# Reading a minibinder's interface with a YbjN domain

Let's begin with the surface the binder covers. Our target is a bacterial YbjN domain-containing protein, and the site runs from a helical patch, across several loops, onto the face of a β-sheet. Aromatic side chains lie among charged ones, mostly acidic.

Here is the target: MTTAGQDYNRLSHPVDLVEQIACVQDWTFERSSEDELTVSVAGEWCDYHISFNWRDDLESLHMACAFDFKVPRNRIPEIYRLLVLINEQLWLGHFDIWSSEGLLLYRQGLMLNGAEPTAKQCEALLQAAIDTCERYYQAFQFVVWAGKRAEDALASTIFETEGQA

And here is the starting minibinder, 82 residues long: SSPYIQVLENKKAHVDLAPEENQKEILEIIDQMIALLESVPNDHIANFSPEQLKEYKRLRKRLQRLFYGDERKEILDIFKNH

Predicted starting complex, target first:
């Protein structure tokens, strides 16, 4: 920690590390600033759009991973119920909804507080987002398009033979 | 009926929400996915062979890209403005 406030002199910017990963994986990305990157990833079930934002004042990298669909207003209340049930099963990160836009997100962060970021940490964030979104994609679709109650939608996804959550 | 069929039938009924240039292909893909589901017990993906599951995933991914094209751009814009 320096005596010049809370500025850190790092060898790697976390957003640069994410960009390097996107390049290696041949993922489309858009870098809108030094601190902001959006990556687009073609998953097996859905295309995902993953926003990374570095906050220097918080020494933290925030990740938000969106599905490529919107939740219609009349289904949002049942999505709230599903979010609670799914988040109980998660160890890290959580699903959230920006309800004014109907945008469903998996969110997680990496707090550095002076530590150097590693490519492996950034890879772990990306992999967690994709894996978690892929695991629950069907449950969200059942609530949004099949009119299912949250508990029924979640129960129906266990038939994909990935074990029980 | 199975929740997989219900999703597809509701998307079929709301195909007008998708870009007009994609609507014919969307309907064809939905029909193929329903036929695949109807070929196995309980219309459920757990009963697919590995080859059927691979084909179903391919069709669903194509369907998602065709159905949500404009919403994808809007989602990216929401990120940029947040």
């Amino acid at each position: 920690m320096t005596t010049a406030g809370q500025d850190y002199n790092r060898l790697s910017h976390p957003v640069d590390l994410v960009e390097q990963i996107a390049c290696v994986q041949d993922w489309t990305f858009e870098r809108s600033s030094e601190d902001e990157l959006t990556v687009s990833v073609a998953g097996e079930w859905c295309d995902y759009h993953i926003s990374f934002n570095w906050r220097d004042d918080l020494e933290s990298l925030h990740m938000a991973c969106a599905f490529d669909f919107k939740v219609p207003r009349n289904r949002i209340p049942e999505i709230y119920r599903l979010l609670v049930l799914i988040n109980e099963q998660l160890w890290l990160g959580h699903f959230d909804i920006w309800s004014s836009e109907g945008l469903l997100l998996y969110r997680q962060g990496l707090m550095l507080n002076g530590a150097e970021p590693t490519a492996k940490q950034c890879e772990a964030l990306l992999q967690a987002a994709i894996d978690t979104c892929e695991r629950y994609y069907q449950a969200f679709q059942f609530v949004v398009w099949a009119g299912k109650r949250a508990e029924d939608a979640l129960a129906s996804t266990i038939f994909e033979t990935e074990g029980q959550a | 009926s199975s929740p997989y069929i219900q999703v597809l039938e509701n998307k079929k009924a709301h195909v007008d929400l998708a870009p007009e240039e994609n609507q014919k292909e969307i309907l064809e893909i939905i029909d193929q996915m329903i036929a695949l589901l109807e070929s196995v017990p309980n219309d459920h993906i757990a009963n697919f062979s590995p080859e059927q599951l691979k084909e179903y995933k391919r069709l669903r991914k194509r369907l998602q890209r065709l159905f949500y094209g404009d919403e994808r751009k809007e989602i990216l814009d929401i990120f940029k403005n947040h």

The binder's helix 1 lies against target F142 and W145. Its helix 3 stretches from the target's loop around W45 to the strands bearing H49 and W98.

Every structure and every shift in binding here is computed, with nothing measured at the bench. Each variant is made from the best design so far, which we call the parent.

## K57E and E71Q

We start with K57E and E71Q, and predicted binding is weaker. In helix 3, binder K57 forms a salt bridge with target E44 and rests against W45. Glutamate gives up both and puts negative charge beside E44. Meanwhile, Q71 only grazes target K70, which E71 leans on. Repulsion is a plausible cause, though we cannot separate the substitutions.

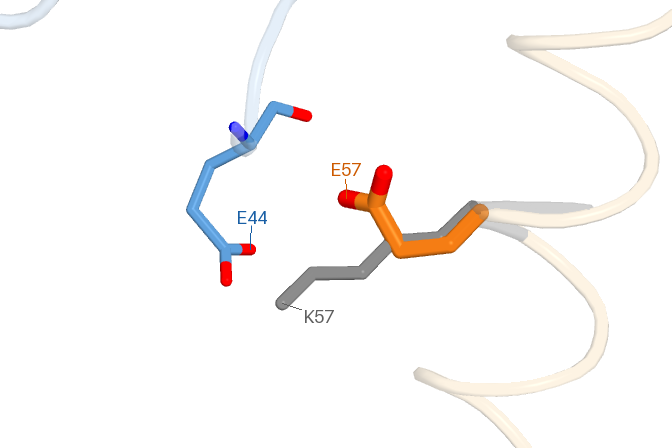
K57E near target E44, with the parent laid onto the variant's pose; the old side chain is gray, the new one orange and the target residue blue. In every panel, a dashed line is a polar contact in that particular model; the description keeps to bonds found in a majority of the models.

## P3V and R65H

Pairing P3V with R65H also weakens predicted binding. In helix 1, valine touches target F142 just as proline does. In helix 3, however, R65 has a salt bridge to target D47, and the shorter, mostly neutral histidine finds no lasting partner. That loss may matter more, even though binder K61 picks up a bridge to D47.

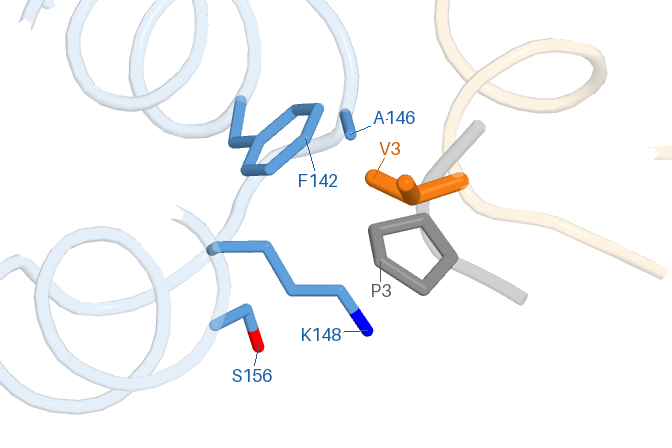
P3V with target F142, A146, K148 and S156.

## L76I and F79I

With L76I and F79I, predicted binding is stronger. Both sit late in helix 3, over the target's sheet. I76 keeps the contact with target H49. I79 covers less of the sheet than phenylalanine, but still meets target S51, A64 and W98, and its backbone now hydrogen-bonds to S51. Binder R72 also gains a salt bridge to target D68. Perhaps the helix settles more closely. We carry both substitutions forward.

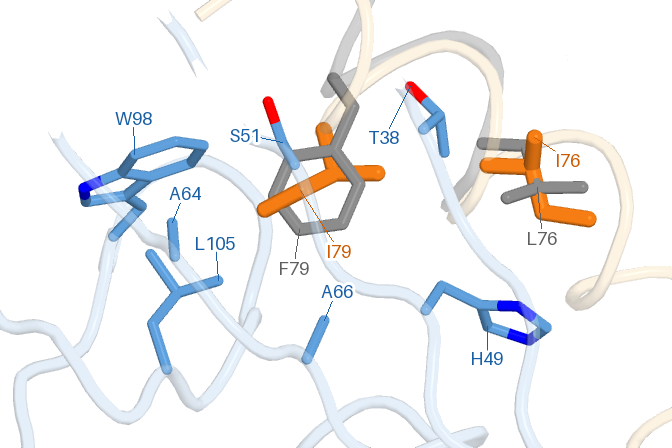
F79I and L76I among target residues including H49, S51, A64 and W98.

## K57D

Now take K57D alone: predicted binding is much weaker. The parent's lysine lies against target W45 and bridges to both E44 and E160. With aspartate, the binder cannot be placed reliably, so we have no new contacts to read. We can infer that an acid is poorly suited to these acidic neighbors.

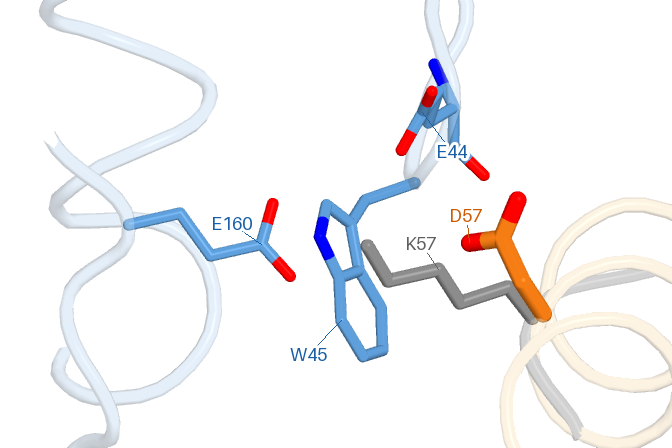
K57D laid onto the parent's pose, beside target E44, W45 and E160.

## Y4H

Y4H gives weaker predicted binding. Either ring at this helix 1 position touches target F142, although histidine is smaller and more polar. Farther away, binder K57 loses its bridge to target E44. The local contacts alone don't explain the result.

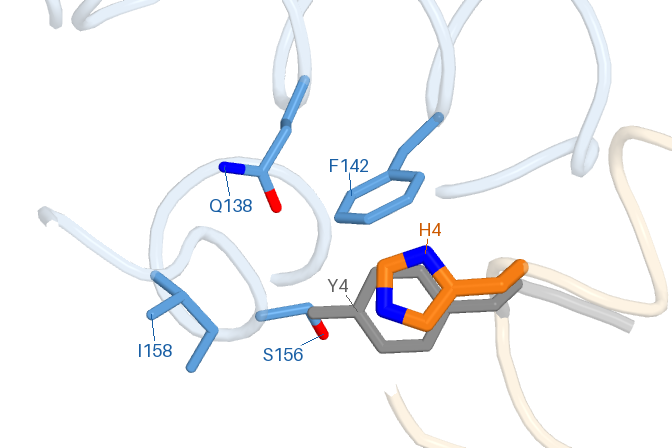
Y4H with target Q138, F142, S156 and I158.

## K11R, E74D and I78L

Together, K11R, E74D and I78L make predicted binding far weaker. They look conservative, yet each drops something. In helix 1, R11 stays against target W145 but lacks lysine's hydrogen bond to Q141. In helix 3, the shorter D74 loses the salt bridge to target K70, and L78 keeps target E101 and L103 but leaves W98. Reach and shape seem to matter even within a chemical class.

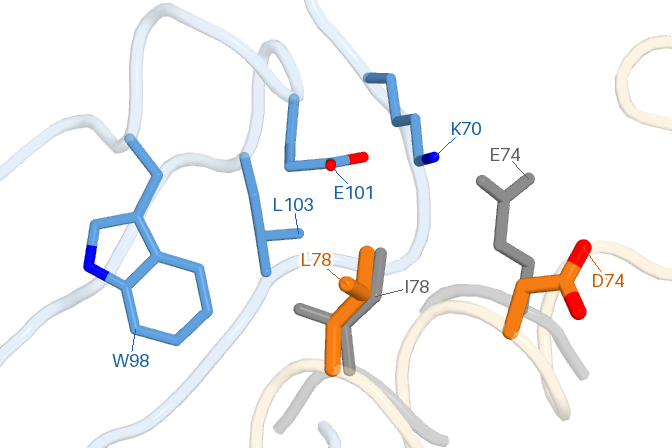
I78L and E74D with target K70, W98, E101 and L103.

## K80Y

For K80Y, predicted binding is much weaker. Near the end of helix 3, lysine pairs with target E30. Tyrosine trades that salt bridge for hydrogen bonds to target T38 and nearby backbone, and spreads over S32, E36 and L37. Elsewhere, binder R72 loses its bridge to target D68. The added contacts apparently fail to repay the lost charge pairing.

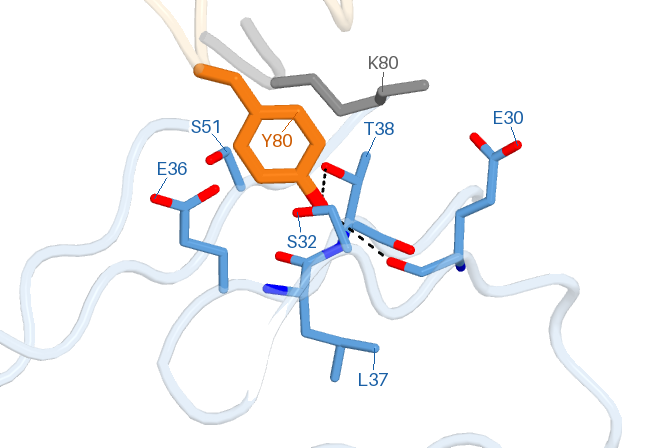
K80Y with target residues including E30, S32, E36, L37 and T38.

## H14L, K57I and R72N

Combining H14L, K57I and R72N weakens predicted binding sharply. In the parent, H14 in helix 1 touches target W145, K57 pairs with target E44 and E160, and R72 in helix 3 pairs with target D47 and D68. The variant has no trustworthy placement. Removing positive charges that face acids is a likely reason, but no single substitution can take the blame.

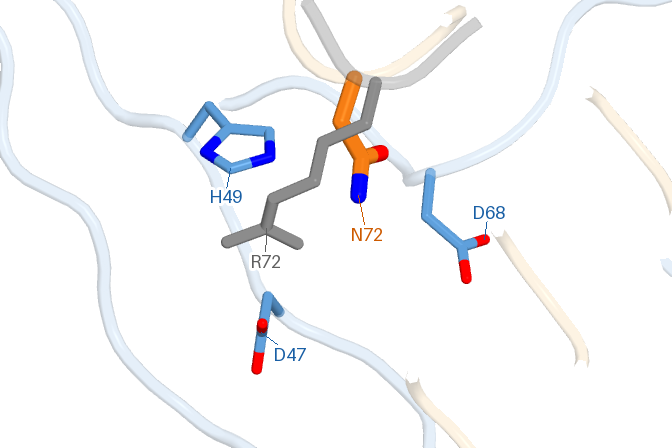
R72N with target D47, H49 and D68.

## N10W

Next comes N10W, and predicted binding is far weaker. From helix 1, asparagine hydrogen-bonds to the backbone of target W145. Tryptophan still touches W145 but loses that bond, and binder H14 and F67 both come away from it. The bulky ring probably disturbs the group gathered around this target residue.

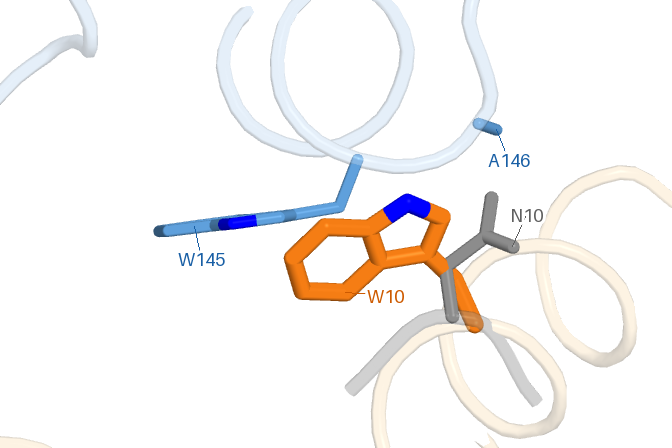
N10W beside target W145 and A146.

## L17N and Y68K

L17N with Y68K leaves predicted binding much weaker. In helix 1, L17 only brushes target W145, and asparagine makes no consistent contact. Binder Y68, in helix 3, has more to lose: it sits against target F69 and hydrogen-bonds to W145. Lysine does neither and scarcely reaches target D68, despite their opposite charges. The missing tyrosine is our likelier explanation.

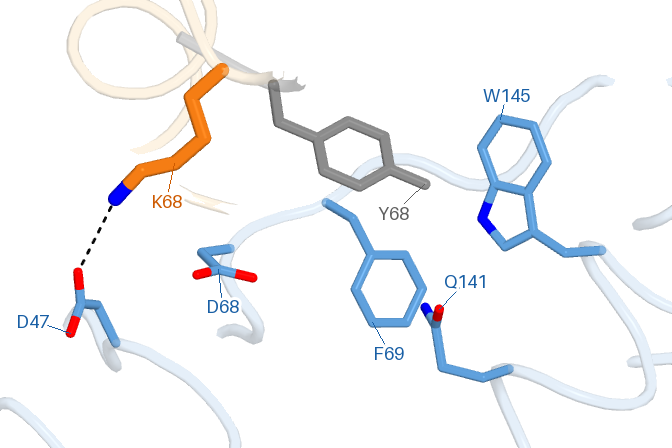
Binder Y68K with target D47, D68, F69, Q141 and W145.

## Q64Y and I76N

The variant carrying Q64Y and I76N has far weaker predicted binding. In helix 3, the parent's Q64 hydrogen-bonds to target Y137 and the backbone of D68, while I76 lies against target H49. No dependable arrangement emerges for the variant. Tyrosine may crowd a polar site, asparagine may sacrifice a nonpolar contact, or both.

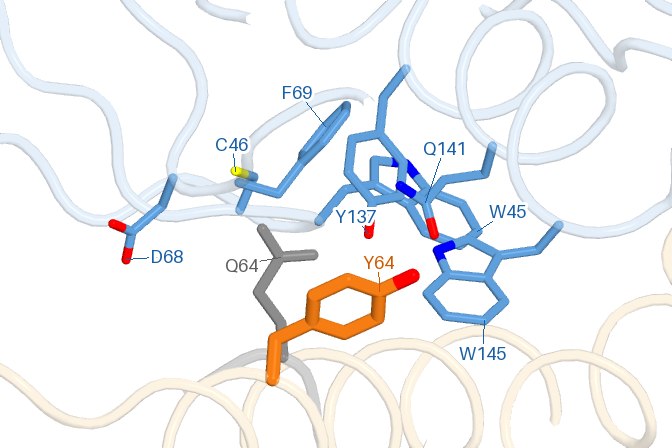
Q64Y laid onto the parent's pose, among target residues including C46, D68 and Y137.

## R60Y

With R60Y, predicted binding is much stronger. Arginine at this helix 3 position lies against target W45 and Y137 without forming a salt bridge. Tyrosine keeps both neighbors, extends to target Q138 and Q141, and hydrogen-bonds to Q141. A ring with a polar tip seems well matched to this mix of aromatics and amides, even though binder R72 loses its bridge to target D68. This becomes our parent.

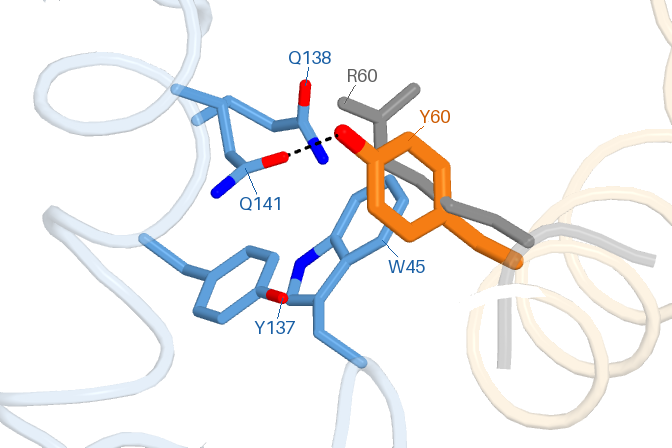
R60Y with target W45, Y137, Q138 and Q141.

## I75M

I75M leaves predicted binding essentially unchanged. From helix 3, isoleucine touches target D68 and L103, and flexible methionine also reaches F69 and K70. But hydrogen bonds disappear between binder Q64 and target D68, and between binder Y68 and target W145. Gains and losses may cancel, and we keep isoleucine.

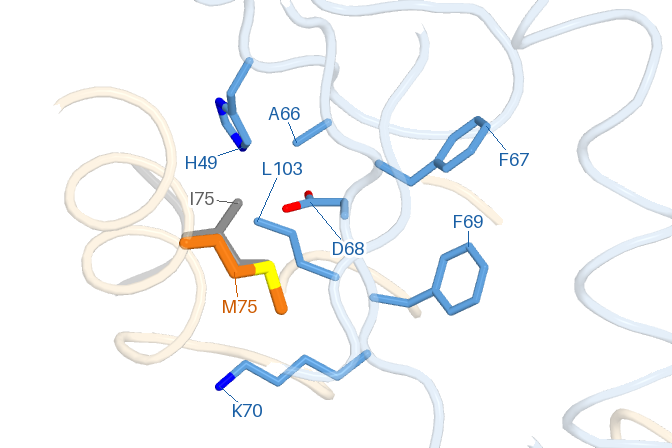
I75M among target residues including D68, F69, K70 and L103.

## K57F and K61Q

Substitute K57F and K61Q, and predicted binding is far weaker. Phenylalanine cannot replace the salt bridges from K57 to target E44 and E160. One helical turn along, the parent's K61 touches target W45 and C46 and hydrogen-bonds to the backbone of G43. The variant's position is too uncertain to interpret, but every variant lacking K57 fares worse, which suggests its charge matters.

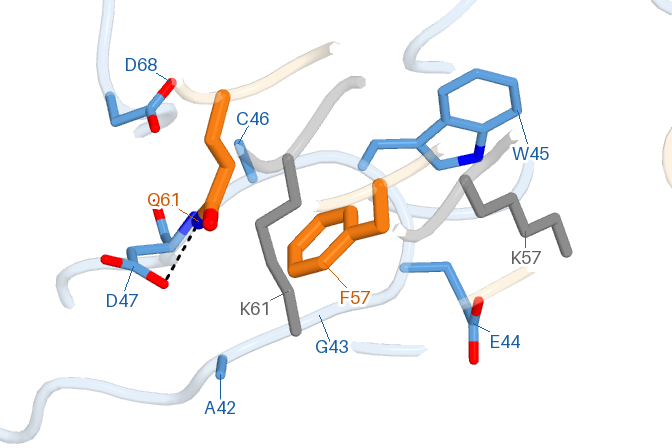
K57F and K61Q with target A42 through D47, and D68.

## K11P and F67L

K11P plus F67L greatly weakens predicted binding. The parent's K11 and F67 meet target W145 from helices 1 and 3, and K11 hydrogen-bonds to target Q141. Neither replacement holds a contact. Binder N10 also loses its hydrogen bond to W145, and binder H14 slips away. Proline, lacking a backbone NH, may additionally distort helix 1.

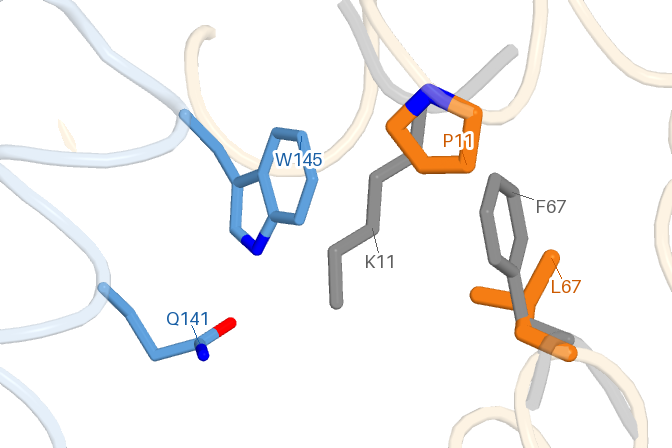
K11P and F67L with target Q141 and W145.

## V7T, H44N and Q64E

V7T, H44N and Q64E together strengthen predicted binding. In helix 1, T7 keeps target W145 but loses F142, and in a binder loop, N44 retains little of histidine's contact with target I158. E64 preserves the hydrogen bond to target Y137, leaves D68, and nestles against C46 and Y137. Binder R72 regains its bridge to target D68. That rearrangement may help, though no substitution is isolated. All three are kept.

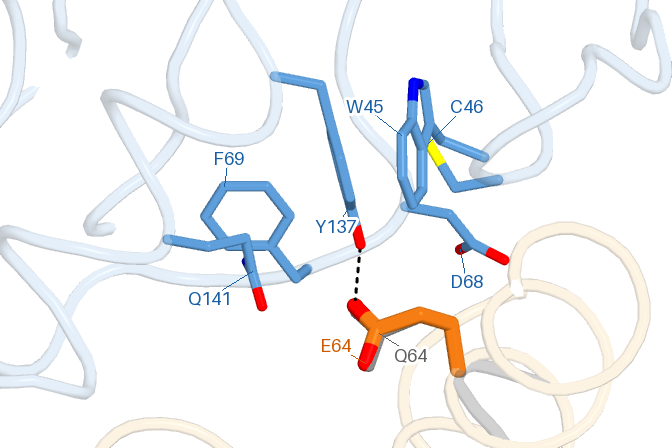
Q64E among target residues including C46, D68 and Y137.

## The resulting design

That last variant is our best overall: SSPYIQTLENKKAHVDLAPEENQKEILEIIDQMIALLESVPNDNIANFSPEQLKEYKRLYKRLERLFYGDERKEIIDIIKNH

It carries V7T, H44N, R60Y, Q64E, L76I and F79I. Its predicted binding is much stronger than the starting design's, and its interface is modelled with confidence.

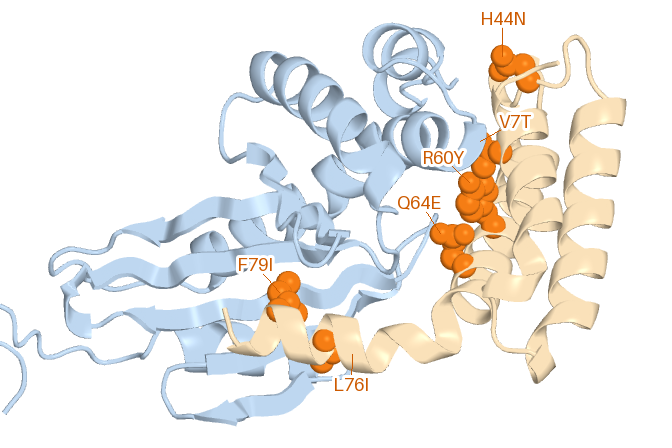
The whole final complex, with the target pale blue, the binder pale orange and side chains that differ from the start as orange spheres.

## What this target wants

The predictions favor positive side chains along helix 3: K57 for target E44 and E160, R65 and R72 for target D47 and its surroundings, and K80 for target E30. At binder position 60, they prefer tyrosine, which combines aromatic contact with a hydrogen bond. Position 64 accommodates glutamine or glutamate, either bonding to target Y137.

Around target W145, they favor hydrogen bonding from binder N10, K11 and Y68, with the rings of H14 and F67 alongside. Over the sheet, they favor aliphatic side chains: isoleucine at binder positions 76, 78 and 79, and isoleucine or methionine at 75. Several of these preferences rest on grouped substitutions, so we hold them more loosely.

Finally, the predictions argue against an acid at binder position 57, tryptophan at 10, histidine at 4, and trading the salt bridge at 80 for tyrosine's broader contact.